# Reshaping a nanobody against a Bacteroides glycosyltransferase

The nanobody covered the edge of a β-strand, the helices on either side of it and the loop that follows it. This surface belongs to a glycosyltransferase family 2 protein from Bacteroides, and the sequence shown may represent a single domain.

Target: SPLISVIVPVYNAENYVAKTIDSVLDQTYRNFELILVDDGSEDQTKDILIKYASLHSRIKLICQSNQGQNRARETGANMAAGEYLFFLDADDLIKPLTLQALVDSSDNCRSDLVVSNIFL

Starting nanobody: EVQLVESGGGVVQPGGSLRLSCAASGFTFSDYIMYWYRQAAGIERELIAYIEWDGSTTYVDSVKGRFTISRDNSENTMYLQMNSLRAEDTGLYYCARGGGPNDVYWVNAEYIDHWGQGTLVTVSS

Co-folded model of the target and the binder:
Amino acid sequence: SPLISVIVPVYNAENYVAKTIDSVLDQTYRNFELILVDDGSEDQTKDILIKYASLHSRIKLICQSNQGQNRARETGANMAAGEYLFFLDADDLIKPLTLQALVDSSDNCRSDLVVSNIFL
Amino acid sequence: EVQLVESGGGVVQPGGSLRLSCAASGFTFSDYIMYWYRQAAGIERELIAYIEWDGSTTYVDSVKGRFTISRDNSENTMYLQMNSLRAEDTGLYYCARGGGPNDVYWVNAEYIDHWGQGTLVTVSS
Repeated sequence: SPLISVIVPVYNAENYVAKTIDSVLDQTYRNFELILVDDGSEDQTKDILIKYASLHSRIKLICQSNQGQNRARETGANMAAGEYLFFLDADDLIKPLTLQALVDSSDNCRSDLVVSNIFL
Repeated sequence: EVQLVESGGGVVQPGGSLRLSCAASGFTFSDYIMYWYRQAAGIERELIAYIEWDGSTTYVDSVKGRFTISRDNSENTMYLQMNSLRAEDTGLYYCARGGGPNDVYWVNAEYIDHWGQGTLVTVSS
């Protein structure tokens, strides 16, 4: 089972990031790491992210000064350990079978170079 | 060599206060994010609070409003003022150094690069 790095750039998302994180934690495919990149949030976002990281060993939290969404994605990608990268916006939800479907799709490909950037 | 030396631990009754200190040497203290972690028996080290190079502070929910982290860059020292102490605050308190002069840092304990020896805080009636 390949490791999937789910990368979520986060900025001032206090009202919705918890639901997004929960949708990743609820995935039926279990071999993932969730990398949250706080891009210098000024609201209660960082407090929420710290709480999740303290409760779930698969959640890894990186903080940076505000440099924009693309830079935050790059930061997460540079530190990811997964065979596959999956980018998810902090206000998007994924269905419970989303990561399993990604793995199933890559198994049907002729190439082992499938890199999923569903939201690029 | 990098050294972090904690002091100020002790035995205190519930509701009491303690002030911990962390004396730092061997590096440019003002360039680093400094952390307090604690470890209760049988539990992994848990983050309590950290303070960035510019003085910005972050606390976990369980200590917000009761603990205050501060730093004195001229004395290469970080502090933790602990008020309204509870039995669950009992543990070994560690000073830690994390992210250096770049603005990207991990929050998870496994990426901390230097730890002090710890100072014991016991809250008992």

Every structure and binding effect described here was predicted by computation, not measured. Numbering runs sequentially along each chain rather than by an antibody scheme, and residues belong to the nanobody unless marked as the target's.

At the start, CDR3 lay along the strand, with Y105 and V107 making backbone hydrogen bonds to target C63 and L61. Elsewhere, E52 and K64 formed salt bridges with target K46 and D47. Each mutant was made from, and compared with, the best design so far, called the parent.

## The CDR3 flank and CDR1

Y111F was predicted to have essentially no effect on binding. In CDR3, Y111 had hydrogen-bonded to target K60, whereas phenylalanine, which lacks the hydroxyl, rested against that lysine. The hydrogen bond therefore seemed dispensable, and the parent stayed as it was.

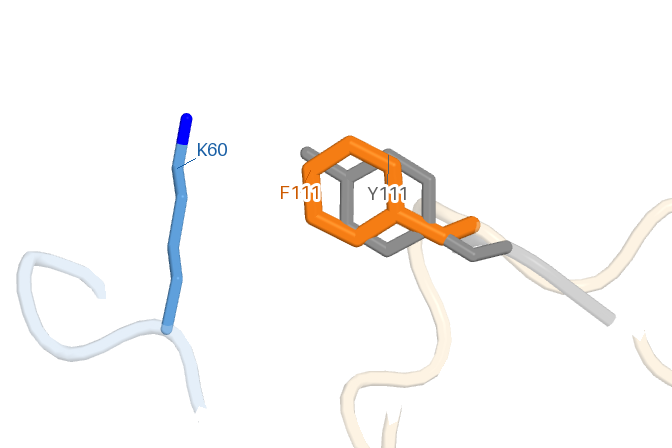
Y111F beside target K60, with the old side chain in gray, the new one in orange and the target in blue. Each close-up shows one of several predicted models, with close polar atoms joined by dashes; a bond that most other predictions lack is treated as absent in the text.

Given I33V, the model expected improved binding. Neither side chain at this CDR1 position held a steady contact with the target, so the contacts do not explain the gain. This mutant became the parent.

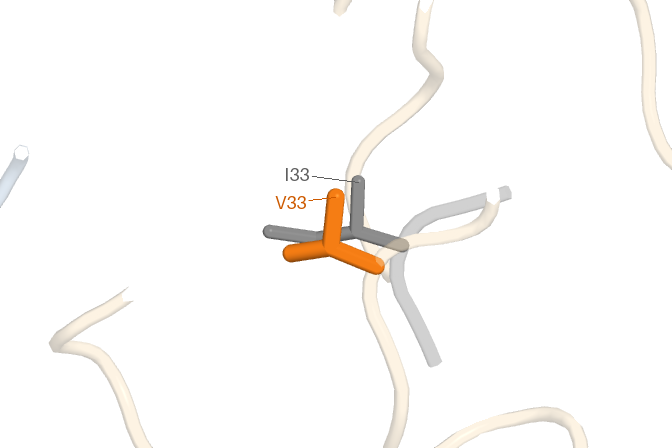
I33V, with no target residue near enough to be drawn.

## CDR3 along the target strand

For Y105T, the prediction was severely impaired binding. Threonine kept the backbone bond to target C63 but lost the tyrosine's packing against that residue and its hydrogen bond to target K46. D103 also lost a hydrogen bond to target S65. Backbone pairing was apparently not enough without a larger side chain to cover the surface.

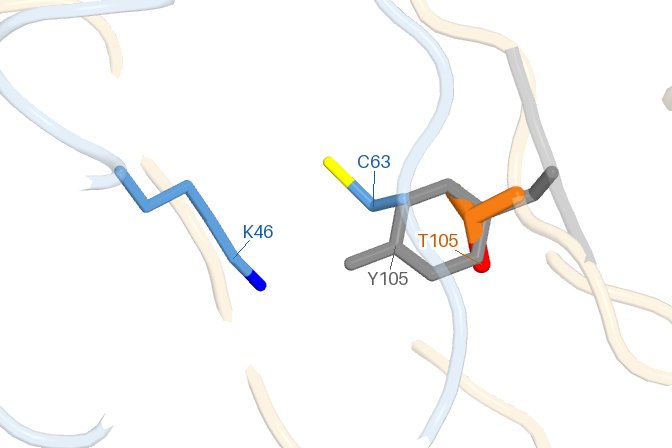
Y105T with target K46 and C63.

V104P improved predicted binding. Valine had only grazed target I62, C63, Q64 and T75, while proline settled against target T75 on a helix. Proline restricts the backbone, so it may have favored a loop shape that fitted this site. Although D103 lost its hydrogen bond to target S65, the change was carried forward alongside I33V.

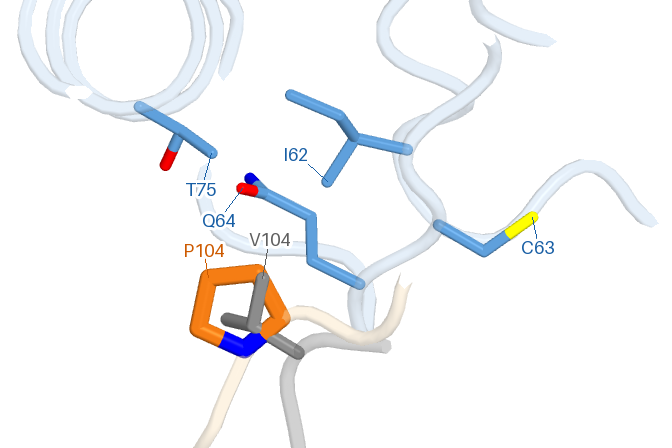
V104P with target I62, C63, Q64 and T75.

With N108W, binding was expected to be greatly diminished. N108 had hydrogen-bonded to the backbone of target I59 and L61 while lying against target K60, and the mutant could not be placed reliably on the target. A small amide can both donate and accept hydrogen bonds at a strand edge, a role that bulky tryptophan probably could not fill.

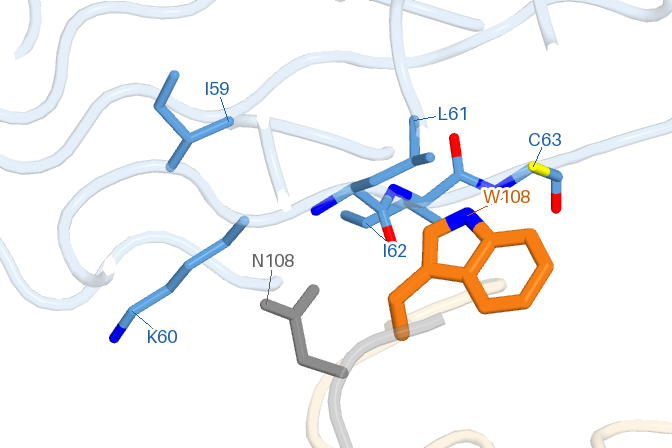
N108W laid onto the parent's pose, with target I59 through C63.

The computed result for P104M was much weaker binding. Methionine kept the contact with target T75 and added target I62, and E110 gained a salt bridge to target K60. These extra contacts do not account for the decline; proline's compact, constrained ring may have mattered more.

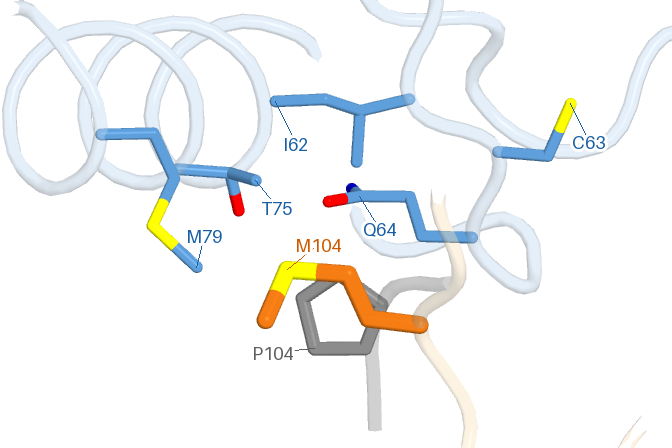
P104M with target I62, C63, Q64, T75 and M79.

Y105H sharply weakened modelled binding. Like tyrosine in this parent, histidine paired with the backbone of target C63 and packed against it. D103 gained contacts with target Q64 and S65, while framework D61 lost a salt bridge to target K51. The local contacts offer no clear cause, though the smaller, more polar ring may have covered the site less well.

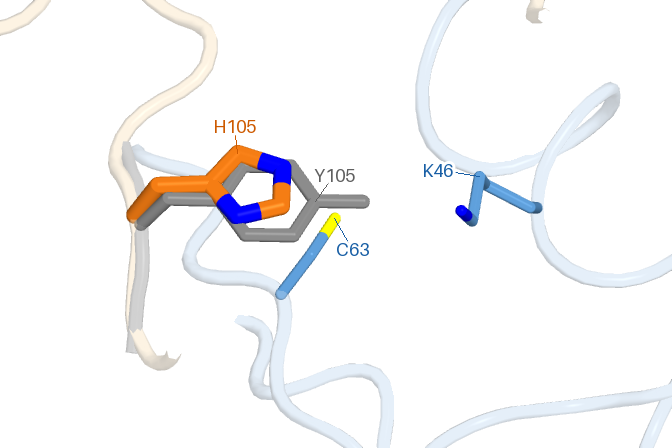
Y105H with target K46 and C63.

Given N108I, the model expected far poorer binding. No dependable bound arrangement emerged. Isoleucine is close to asparagine in size, but its side chain cannot hydrogen-bond to the backbone of target I59 and L61. Together with the tryptophan result, this pointed to loss of the amide rather than bulk alone.

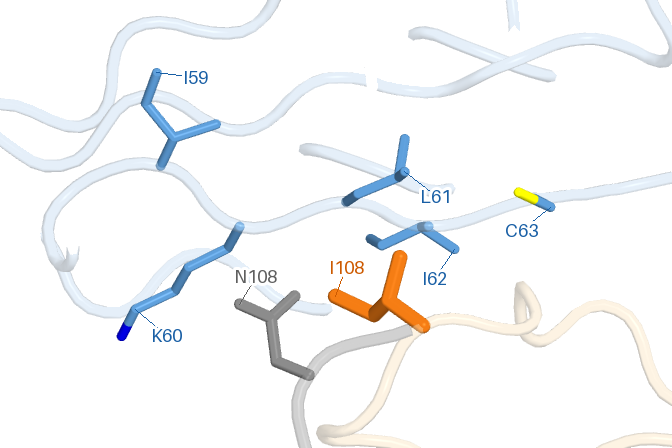
N108I laid onto the parent's pose, with target I59 through C63.

For Y105M/V107W/Y111W, the prediction was heavily impaired binding. The original residues had packed against target C63, L61 and K60, respectively, and the mutant's position on the target was uncertain. Losing Y105 had been costly before, but the damage here could not be assigned to any one change.

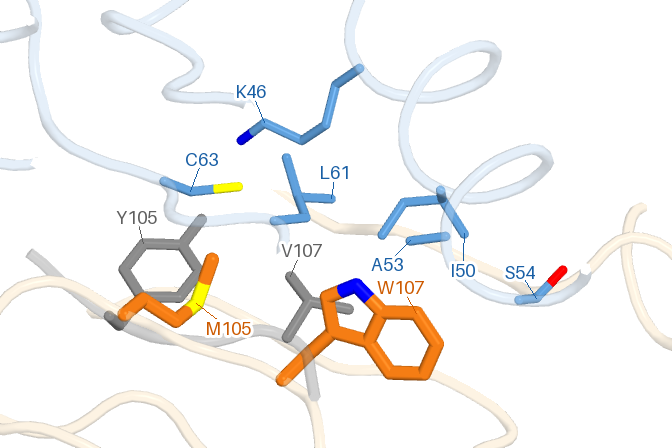
Y105M/V107W with target K46, I50, A53, S54, L61 and C63.

W106R was predicted to weaken binding greatly. Tryptophan had spanned target I62 on the strand and target M79 on a helix, whereas arginine kept only the methionine contact. E110 gained a salt bridge to target K60 as Y111 lost its hydrogen bond there. A flexible, charged side chain was probably a poor substitute for a broad ring on this hydrophobic patch.

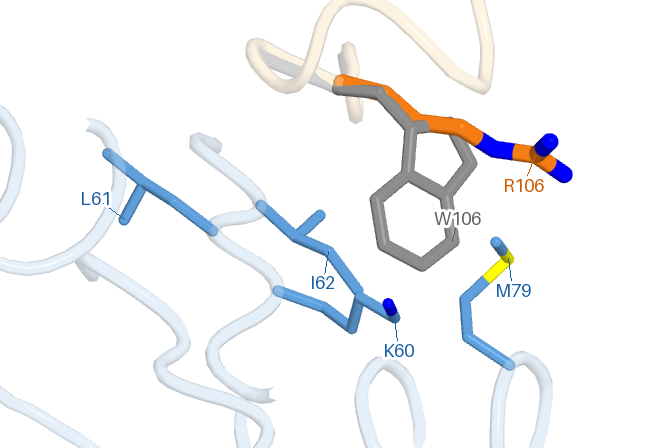
W106R with target K60, L61, I62 and M79.

With P101T/N108V/E110A, expected binding fell steeply. P101 and E110 had only brushed target S65 and K60, while N108 had held the strand backbone, and the mutant had no trustworthy pose. The earlier changes at position 108 made N108V the likeliest cause, although this combination did not isolate it.

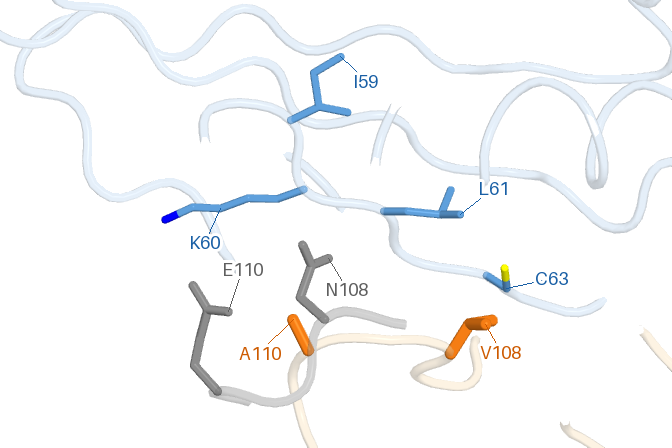
N108V/E110A laid onto the parent's pose, with target I59, K60, L61 and C63.

## The ends and center of CDR3

The model's result for N102G/Y111F/D113P was improved binding. Positions 102 and 113 had no lasting target contact before or after, and F111 kept the packing against target K60 without the hydrogen bond. D103 gained contact with target Q64 and a hydrogen bond to the backbone of target S65, while D61 came near the like-charged target D47.

Y111F alone had been neutral in an earlier parent, so glycine and proline may have helped by reshaping the loop, but no single change can be credited. All three passed into the new parent.

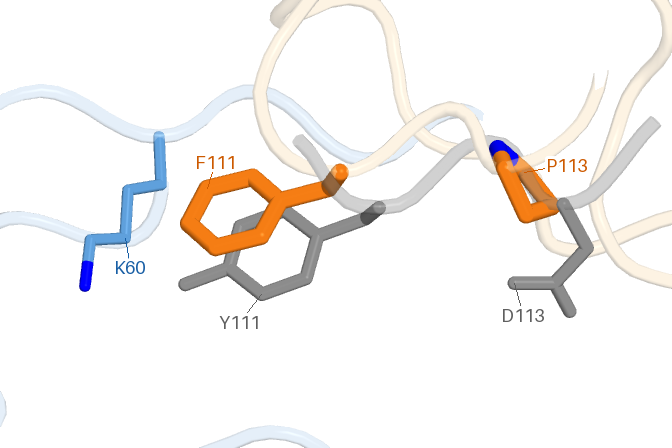
Y111F/D113P with target K60.

W106I weakened predicted binding. In this parent, tryptophan touched target K60, L61, I62 and M79, of which isoleucine reached only I62. D103 also lost its newly gained contacts, although Y105 formed a hydrogen bond to target K46. Hydrophobic character alone seemed insufficient without the ring's breadth.

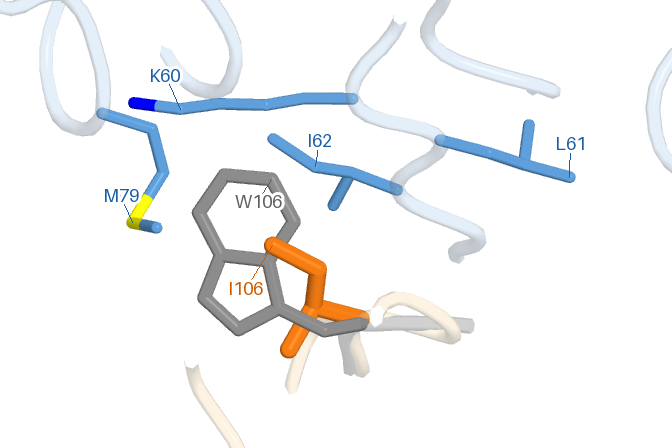
W106I with target K60, L61, I62 and M79.

Given G99S/P101I/D103E, the model expected roughly unaltered binding. Positions 99 and 101 made no steady target contact in either form, and glutamate gave up the aspartate's contacts with target Q64, S65 and Q67. Meanwhile, P104 gained packing against target Q64, Y105 bonded to target K46, and D61 no longer sat close to target D47. These shifts may have offset the loss, or the D103 contacts may have contributed little. The parent was retained.

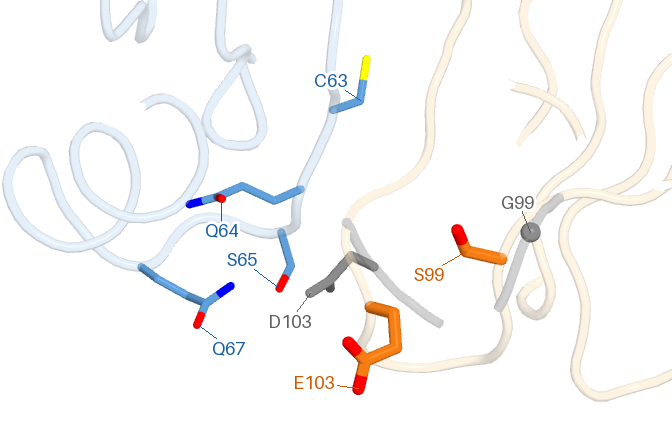
G99S/D103E with target C63, Q64, S65 and Q67.

## Contacts with the target helices

For Y50E/V107E/F111Y, the prediction was drastically impaired binding. In the parent, Y50 of CDR2 hydrogen-bonded to target K46, V107 paired with and packed against target L61, and F111 lay against target K60. The mutant could not be positioned with confidence. A charge beside the target leucine was plausibly unfavorable, but its effect could not be separated from the others.

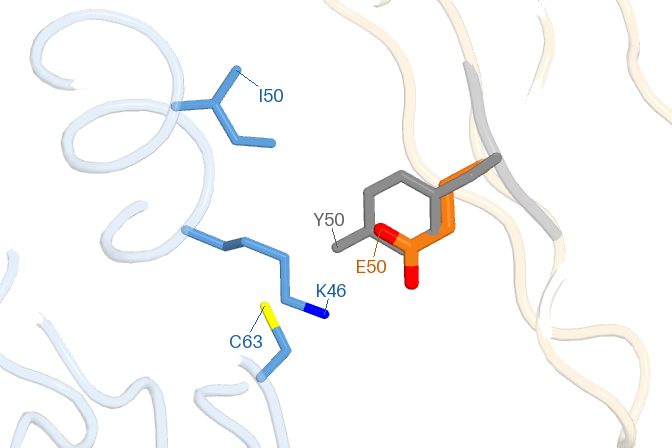
Y50E laid onto the parent's pose, with target K46, I50 and C63.

Y50G greatly weakened computed binding. Glycine lost the hydrogen bond to target K46, and the salt bridge from K64 to target D47 also disappeared. New packing of T58 against target I50 and of P104 against target M79 did not compensate. The tyrosine may have helped seat this face of the nanobody on the helix.

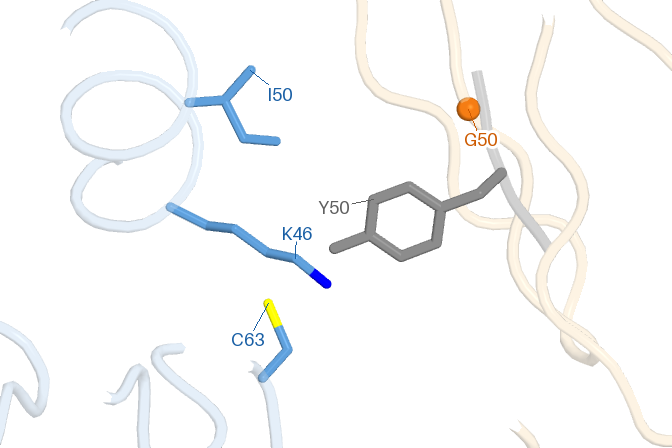
Y50G with target K46, I50 and C63.

With P104Y, binding was expected to be diminished. Tyrosine reached target I62 and M79 as well as T75, and Y105 gained a hydrogen bond to target K46, but D103 lost its hold on target Q64 and S65. As with methionine, wider contact apparently could not replace the shape that proline gave the loop.

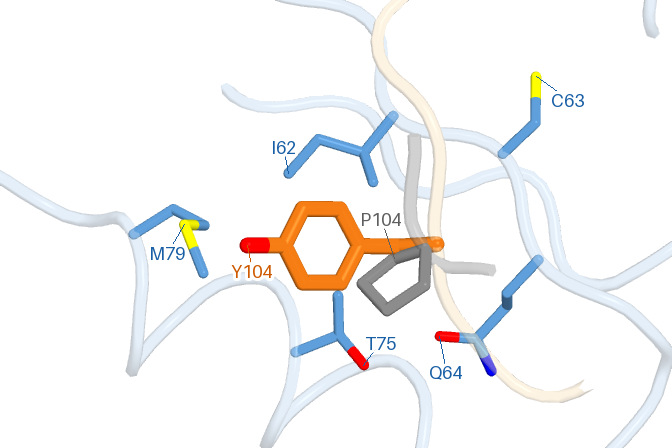
P104Y with target I62, C63, Q64, T75 and M79.

## The whole interface

The best design carried I33V/N102G/V104P/Y111F/D113P. It was predicted to bind far better than the starting nanobody, with a confidently modelled interface.

Final nanobody: EVQLVESGGGVVQPGGSLRLSCAASGFTFSDYVMYWYRQAAGIERELIAYIEWDGSTTYVDSVKGRFTISRDNSENTMYLQMNSLRAEDTGLYYCARGGGPGDPYWVNAEFIPHWGQGTLVTVSS

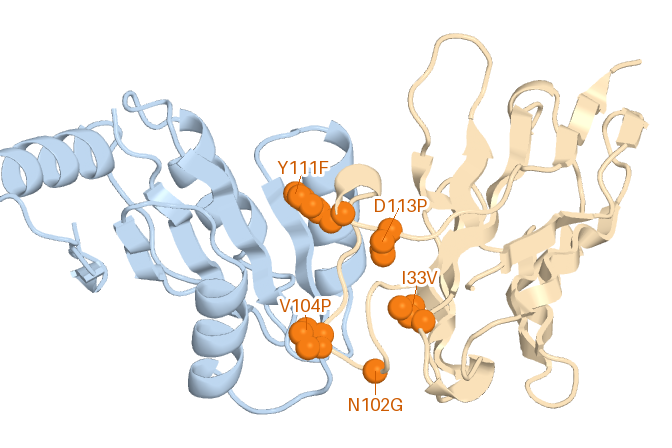
The final complex, with the target in pale blue, the nanobody in pale orange and side chains that differ from the start as orange spheres.

The predictions favored a CDR3 that pairs with the target strand through positions 105 to 108. That meant tyrosine at 105 against target C63, a broad tryptophan at 106 across target I62 and M79, and asparagine at 108 for the backbone of target I59 and L61. Valine at 107 packed against target L61, though it was never changed alone. On the helix, Y50 and E52 met target K46, L47 touched target I50, and K64 paired with target D47; of these, only Y50 was varied.

The predicted gains came from around that core: proline at 104, valine at 33, and G102, F111 and P113 as a set. The predictions disfavored smaller side chains at 50, 105 and 106, a positive charge at 106, hydrophobic replacements at 108 and large residues at 104, even when those touched more of the target.